# Designing an antibody against mitomycin resistance protein

An arginine on a loop just beyond a helix is the most distinctive residue of this site on bacterial mitomycin resistance protein. Both chains of the starting antibody Fv close around it.

Target sequence: MPVAKPESRRLQDLVSVGPAIEAAFHELGIFEVKALIGQDADRLFKRLCQQRRERIDICCRDVFAAAIAQAEDPELPEEARQWWWWSRRRKANQA

Starting design: VH: EVQLVESGGGLVQPGGSLRLSCAASEIIENGYLFRWVRQAPGKGLEWVSDINSRGETTYADSVKGRFSISRDNSKNTMYLQMSDLRAEDTAVYYCARKLFRGGDENWVWGQGTTVTVSS VL: DIQMTQSPASLSASVGDRVTISCQASQDEAEEVNWYQHKPGRAPKLLIFDTSQLFTGVPSRFSGSGSGTHFTLTISSLQPEDIATYYCLQEDLLLWTFGGGTKVEIK

Co-folded model of the target and the binder:
């Protein structure tokens, strides 16, 4: 039977994820890369805004999308690791 | 397994003050939101106030300027300081705590404490 | 300010009946709604969060739906233990508003 390889990356090993975004994930009860698998960026963003009682810059949502994609695909192409790639996808869907 | 226990309710005259406490049975992790909700006799539930782990507070319009929510981390206890109490503040006051675990909500509620504002 | 209007204010139904409770927001904020069950002398109990998500441990006969300004809670087959008052809650960034509640009784 195949054995899944253990996740070795820390949250800040993900592209676009710095100390501020890691703190945001911790507020959402997400402490490791594995916990990002299956998450929804819009849902997490809304929950963070509610928890902090503030309208956070939408780019934070785009960073969440980039982080989730990287957690779900360790071979993710470099361009899709960048938060602005997800920003463009979001804006295109709004058109 | 976390339990929240409210205390400090009682009978108070209009214009008086009272401090409610909400004690947690276990150490509460970061990323929480504490909430006070009340229910006046014969009425529905009404949100009163929130405080988060960053210390940021919010209040319903009906209590702004009269109520103050706070927390003492060393005692795992949240407080609601009520001032200038009015008859319409008579209610059962519940505390609640929200955490996220893996992005999912985890709520716990206390049993309530009764505040009666009467001459 | 957002107000949440629940209907009906009360209802009486038989065991096994399908029960539907409505909650109407005064403004289109496109926000999620939570549903709570409250029995006298007990703490409120979360049933549904994010409009349609069943909270862990809640029986599958409970379901939620809706969007925009109109939301519903459905109990597919009413049970005796479902006697309670049910509240919708909108958690907006600035406002947390409960509906007025719907008291459910068994005939």

Numbering runs sequentially along each chain, following no antibody convention. Every effect on binding described here comes from computation on modelled structures, with nothing measured in an experiment.

That arginine is the target's R53. The helix before it displays R43, K46, R47 and Q51, and another stretch nearby supplies L28 and G29. Each mutant is made from, and compared with, the best design so far, called the current lead.

## CDR-H3 and its neighbours

What happens when heavy-chain N52P in CDR-H2 joins G102Q and G103F in CDR-H3? The mutant is predicted to bind far worse. In the starting design, N52 hydrogen-bonds to the backbone of the target's Q51, while the backbones of G102 and G103 bond to the target's G29, Q39, L28 and R47. Proline cannot donate a hydrogen bond, and large side chains may crowd a loop lying so close. The mutant has no reliable pose to test either idea.

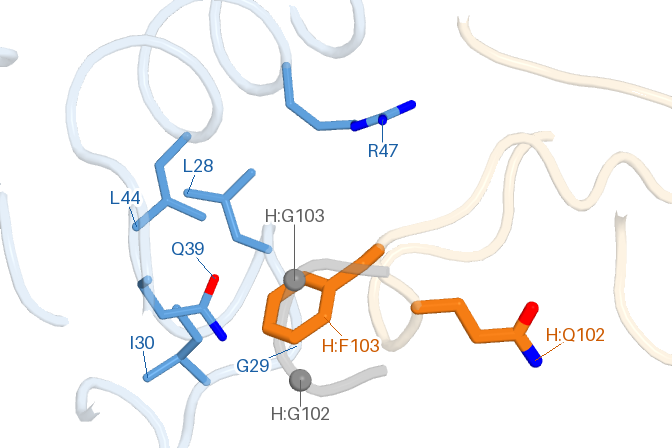
Heavy-chain G103F and G102Q near target L28, G29, Q39 and R47, with old side chains gray, new ones orange and target residues blue. In every panel, a dashed line is a polar contact in that particular model; a bond that most other predictions lack is treated as absent in the text.

How do heavy-chain F100L and E105Y, both in CDR-H3, fare? They bring a large predicted loss. F100 rests against the target's L28, R47 and Q51, whereas E105 has no lasting contact. Leucine offers less surface than a phenyl ring, but with no dependable model of the complex, tyrosine could also be responsible.

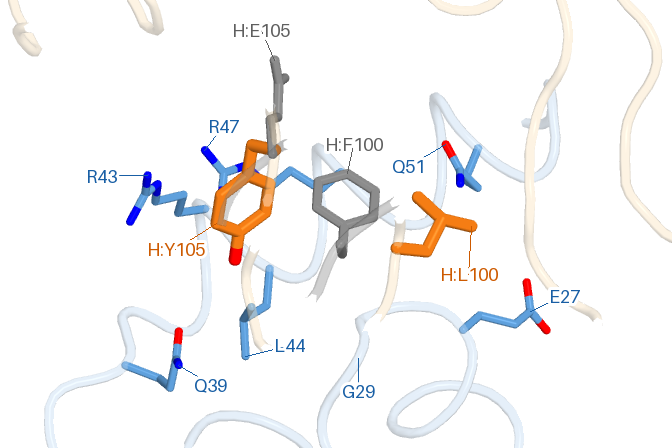
Heavy-chain F100L and E105Y, overlaid on the earlier pose, near target G29, R47 and Q51.

What about heavy-chain N52L, F100L and G103V together? This mutant ranks far worse, and its placement is uncertain. It removes the amide that bonds to the target's Q51 backbone, shrinks the side chain beside L28 and replaces a flexible glycine with a branched residue. Any of these could matter.

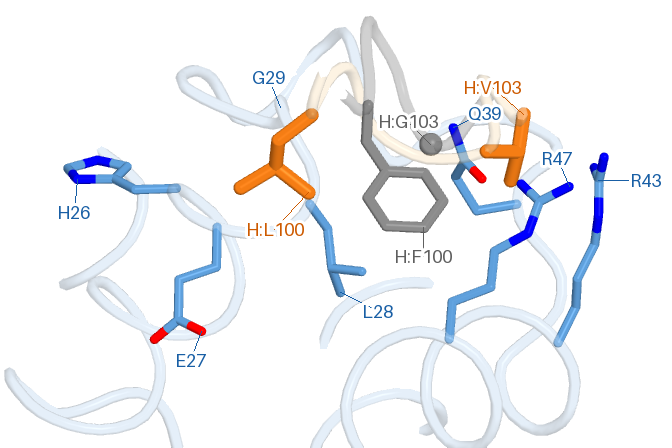
Heavy-chain G103V and F100L, overlaid on the earlier pose, near target L28, G29 and R47.

## CDR-H2 and the hydrophobic contacts

What does reversing a CDR-H2 charge with heavy-chain E56K do? It is predicted to strengthen binding. The glutamate sat near the target's E54, negative beside negative. Lysine removes that likely repulsion and hydrogen-bonds to the backbone of the target's R53. Nearby, heavy-chain N52 gains a bond to the target's R52 backbone, and heavy-chain R54 forms a salt bridge with the target's E27. This mutant becomes the current lead.

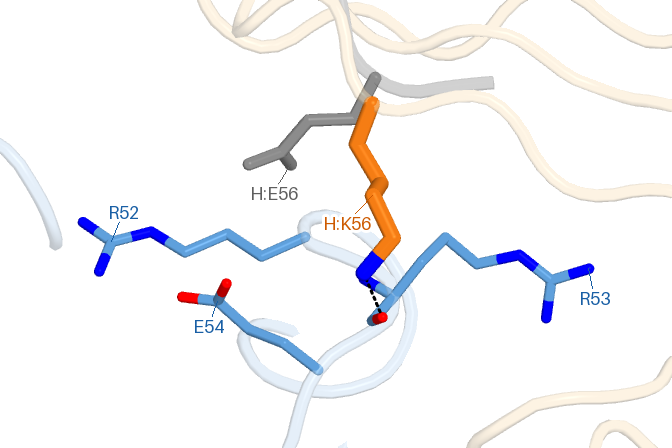
Heavy-chain E56K beside target R52, R53 and E54.

How does heavy-chain F100V do on its own? It is predicted to bind worse. Valine still meets the target's L28 and now touches G29, but loses the ring's packing on R47 and Q51. Heavy-chain E105 comes to rest on R47, evidently without compensating. The shorter side chain seems unable to span the gap between L28 and the helix.

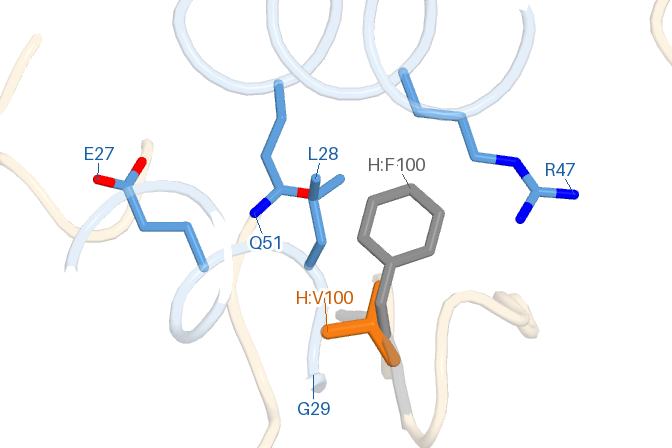
Heavy-chain F100V among target L28, G29, R47 and Q51.

What follows from heavy-chain D50A in CDR-H2? A large predicted loss, with no trustworthy pose. In the current lead, this aspartate forms a salt bridge with the target's R53. Since nothing else is edited, the likely lesson is that an arginine enclosed by the antibody needs a negative partner.

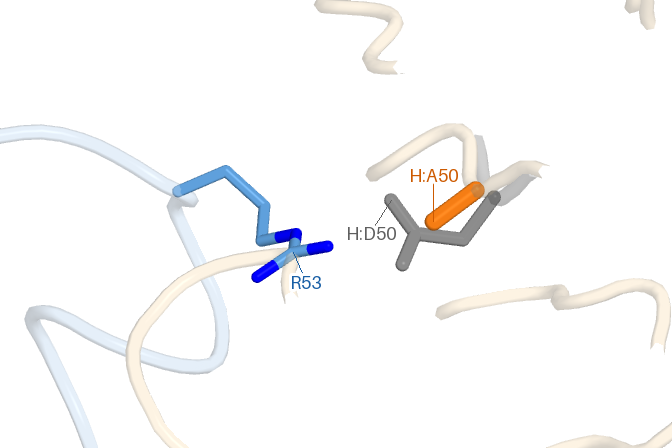
Heavy-chain D50A, overlaid on the earlier pose, beside target R53.

What if heavy-chain D50E is combined with F100M and R101S? The set is predicted to impair binding severely, and the complex cannot be modelled with confidence. Glutamate keeps the charge facing the target's R53 but lengthens its reach, methionine replaces a flat ring with a flexible chain, and serine replaces an arginine that only grazed the target's L28 and G29. Their effects cannot be separated.

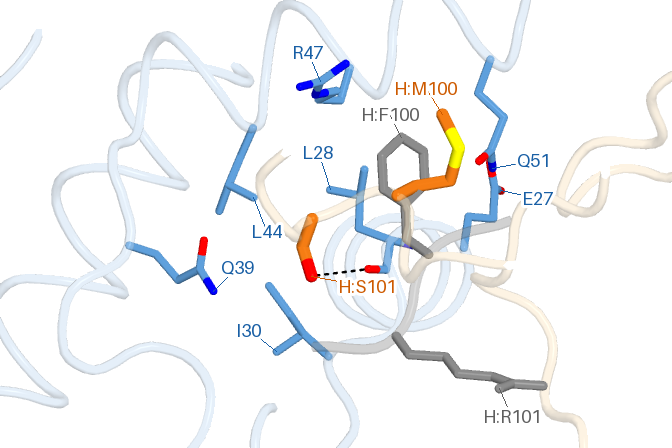
Heavy-chain F100M and R101S near target L28, R47 and Q51.

Where do heavy-chain L33T and F100L, with light-chain L93E in CDR-L3, leave the design? It ranks far worse. Heavy-chain L33 packed against the target's Q51 and R53, but threonine merely brushes Q51. Leucine at 100 keeps the ring's partners. Light-chain E93 still lies against the target's C49, E54 and R55 and adds a salt bridge to R55, yet its backbone bond to R53 is gone. Lost packing or an acid beside E54 may outweigh the new bridge.

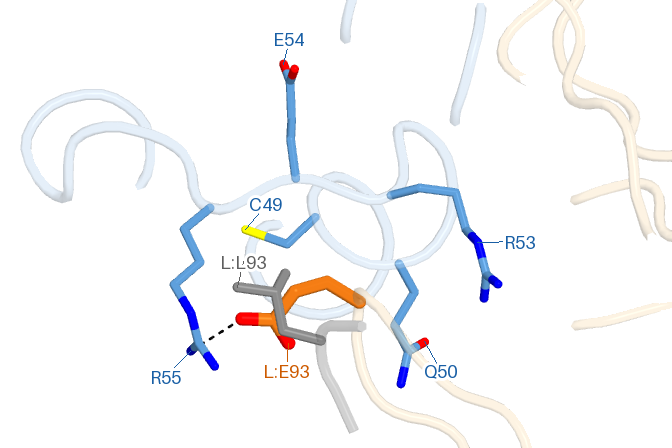
Light-chain L93E among target C49, R53, E54 and R55.

## The backbone contacts of CDR-H1 and CDR-H3

How does a pair of histidines, heavy-chain L99H and G103H, perform? The mutant is predicted to bind much worse and has no convincing pose. L99 has only a glancing contact with the target's Q51, while G103 holds its backbone against L28 and R47. Crowding at 103 is plausible, although the edit at 99 may contribute.

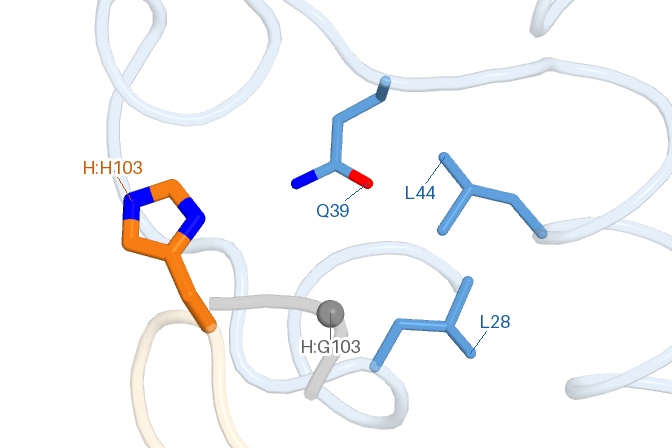
Heavy-chain G103H, overlaid on the earlier pose, near target L28, Q39 and L44.

What comes of heavy-chain G31T, L99Q and F100W? A large predicted loss. Position 31, in CDR-H1, loses its backbone bond to the target's Q51, and Q99 finds no stable partner. Tryptophan bonds to the backbone of the target's L28 and packs on L28 and G29, leaving R47 and Q51. Heavy-chain E105 now leans on R47, but G102 and G103 lose their backbone pairing with G29 and L28. The larger ring may displace the loop, though it is not tested alone.

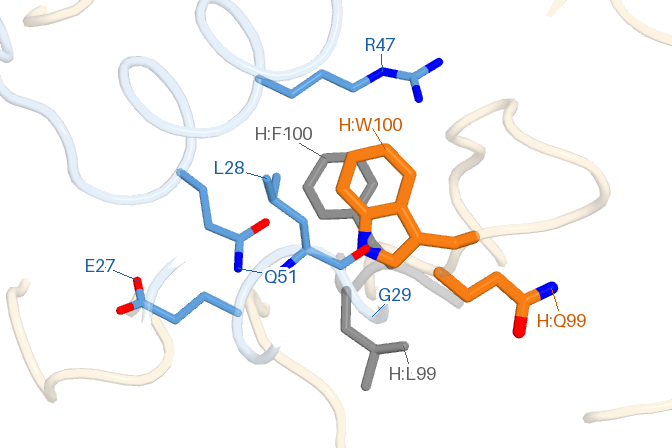
Heavy-chain F100W and L99Q near target L28, G29, R47 and Q51.

And heavy-chain G31E by itself? It is predicted to weaken binding greatly, leaving the pose in doubt. Glycine's backbone bonded to the target's Q51. Considered alongside the threonine mutant, this suggests that the position needs glycine's small size or its freedom to bend.

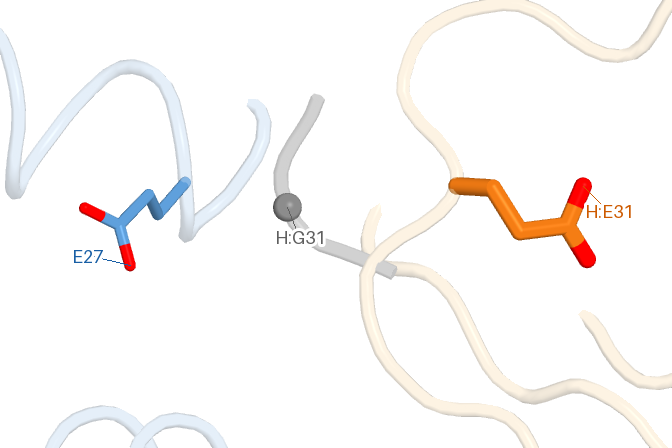
Heavy-chain G31E, overlaid on the earlier pose, near target E27.

## The helix and the loops around it

What is the effect of heavy-chain G102A and E105P with light-chain E32D in CDR-L1? Together they give a predicted gain. Alanine preserves the backbone bonds to the target's G29 and Q39, and proline lightly touches R47. Light-chain E32 hardly reached the target's K46 in the current lead, whereas the shorter aspartate forms a salt bridge with it. That bridge and a stiffer CDR-H3 could both help, so no single edit earns the credit. All three carry forward in the current lead.

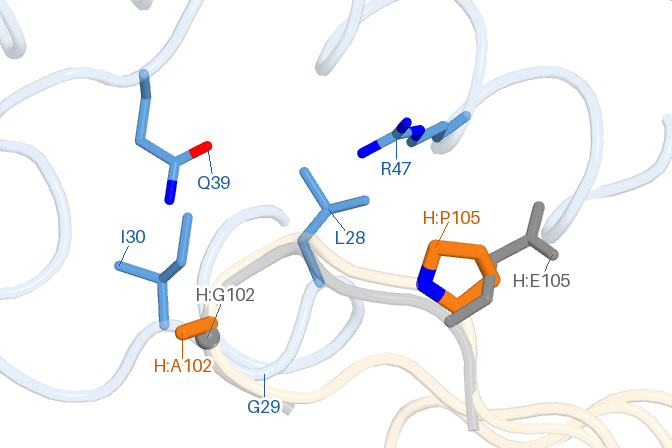
Heavy-chain G102A and E105P near target G29, Q39 and R47.

How do heavy-chain L33F and light-chain L94I compare? The pair ranks worse. Phenylalanine packs on the target's Q51, which leucine only skims in the current lead, and isoleucine retains the backbone bond to the target's R53. Elsewhere, heavy-chain P105 settles onto R47 and light-chain E31 pairs with K46. However, backbone hydrogen bonds from heavy-chain K98 to Q51 and from light-chain D92 to R53 disappear. The added packing may come at the expense of this polar fit.

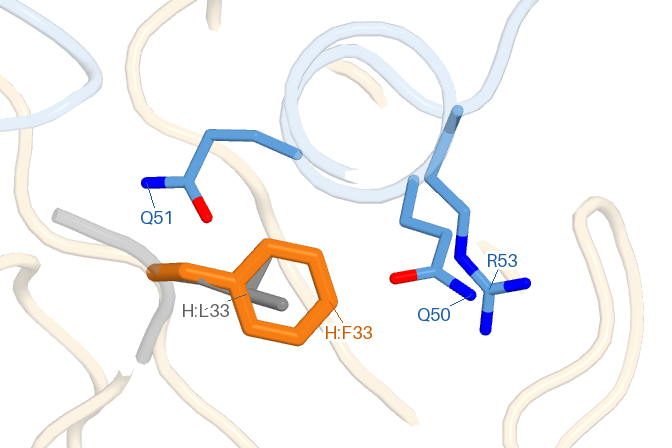
Heavy-chain L33F beside target Q50, Q51 and R53.

What about heavy-chain G103I with light-chain E91G and L94I? The mutant is predicted to bind far worse, with no reliable placement. In the current lead, light-chain E91 just touches the target's Q50, and L94 bonds to R53 through its backbone. L94I kept that bond in the previous mutant, so suspicion falls more on bulk at 103, beside the target's L28 and R47, or on the new glycine.

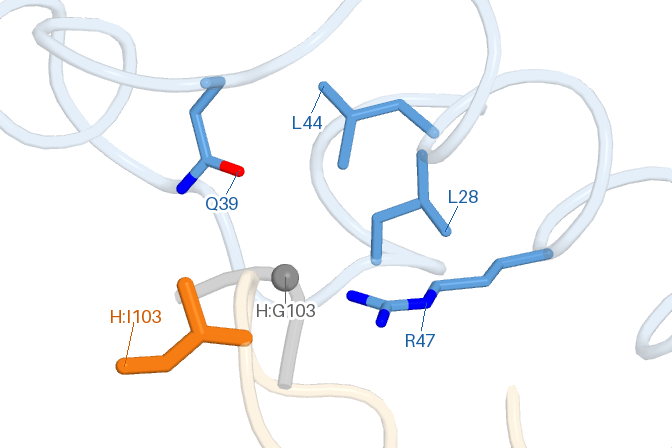
Heavy-chain G103I, overlaid on the earlier pose, near target L28, L44 and R47.

How does heavy-chain F100I fare alone? It produces a large predicted loss and no credible pose. Like valine, isoleucine branches near the backbone and may be unable to copy the ring's fit against the target's L28, R47 and Q51. The contacts do not explain why its loss is larger than valine's.

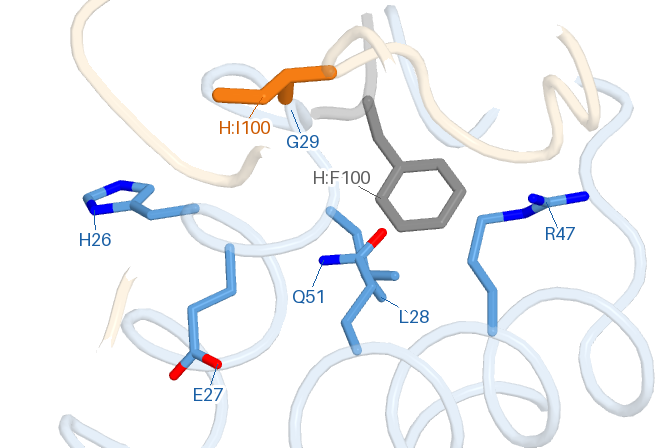
Heavy-chain F100I near target L28, R47 and Q51.

What does neutralizing a CDR-H3 acid with heavy-chain D104N do? Predicted binding is essentially unchanged. The salt bridge to the target's R47 fades to a faint touch, while light-chain E31 gains one to K46. That exchange may balance out, or light-chain D50, also paired with R47 in the current lead, may suffice. The lead keeps D104.

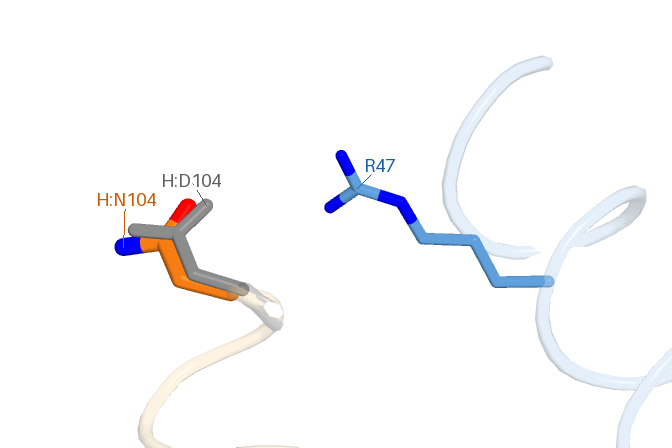
Heavy-chain D104N beside target R47.

What happens with light-chain F49G in the framework and D50E in CDR-L2? The pair is predicted to improve binding. F49 scarcely touched the target's R47, and glycine makes no steady contact. Light-chain D50 bridged only to R47 in the current lead, but the longer glutamate also reaches the target's R43. Light-chain Q53 now packs on R43, heavy-chain P105 packs on R47, and the heavy-chain K98 side chain bonds to Q51. Extra reach and freed space may work together, and both edits enter the current lead.

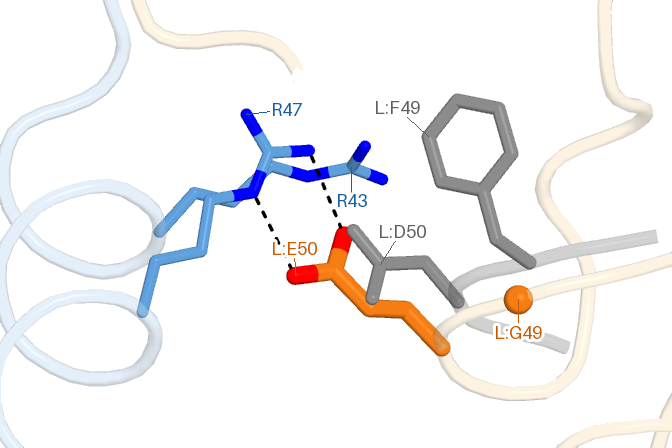
Light-chain D50E and F49G beside target R43 and R47.

And what of heavy-chain S53Y, K98Q and G103L? This mutant ranks far worse, and its pose is unresolved. Heavy-chain S53 has no persistent contact, K98 bonds to the target's Q51, and G103 bonds to L28 and R47. Leucine may crowd the loop, but the other edits could share the blame.

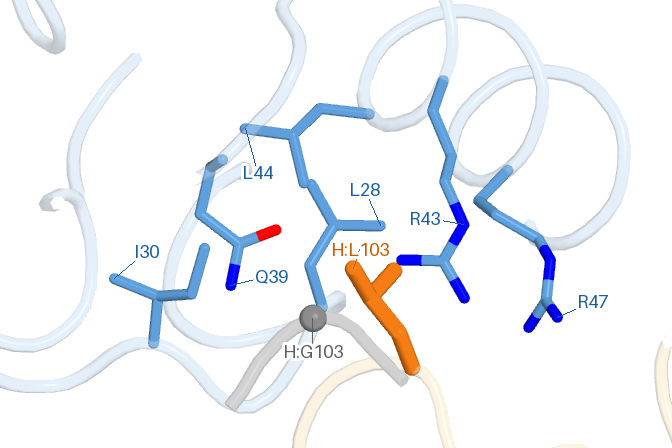
Heavy-chain G103L near target L28, Q39, L44 and R47.

## What this target wants

The best design carries heavy-chain E56K, G102A and E105P with light-chain E32D, F49G and D50E. It is predicted to bind far better than the start, and its interface is modelled with confidence.

Final design: VH: EVQLVESGGGLVQPGGSLRLSCAASEIIENGYLFRWVRQAPGKGLEWVSDINSRGKTTYADSVKGRFSISRDNSKNTMYLQMSDLRAEDTAVYYCARKLFRAGDPNWVWGQGTTVTVSS VL: DIQMTQSPASLSASVGDRVTISCQASQDEAEDVNWYQHKPGRAPKLLIGETSQLFTGVPSRFSGSGSGTHFTLTISSLQPEDIATYYCLQEDLLLWTFGGGTKVEIK

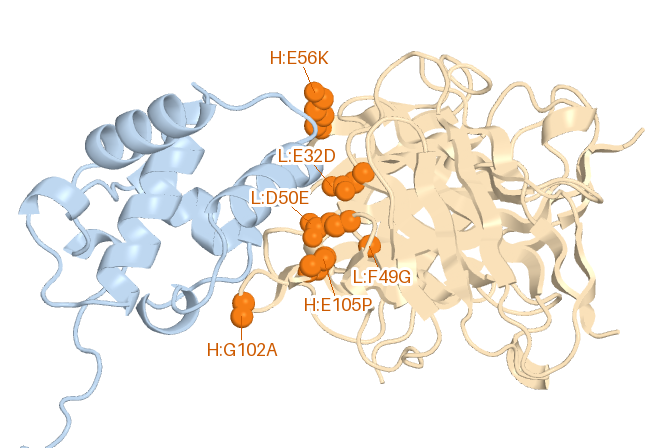
The final complex, with the target pale blue, the binder pale orange and side chains that differ from the start as orange spheres.

The predictions favor charges matched to their immediate neighbours. The target's R53 wants aspartate at heavy-chain 50, and light-chain L93, L94 and W96 surround it with backbone bonds and packing. Near the target's E54, lysine at heavy-chain 56 is preferred to glutamate. Along the basic helix, the favored designs place aspartate at light-chain 32 against K46 and glutamate at light-chain 50 against R43 and R47, although each arrives with other edits. The charge at heavy-chain 104 appears dispensable.

The predictions also favor phenylalanine at heavy-chain 100, spanning the target's L28, R47 and Q51, and small residues where the backbone makes the contact: glycine at heavy-chain 31 and 103, and glycine or alanine at 102. They argue against branched replacements for F100, removing the acid that faces R53, and enlarging G31. Bulk at 103 is also best avoided, since every mutant carrying it ranks far worse, though none tests it alone.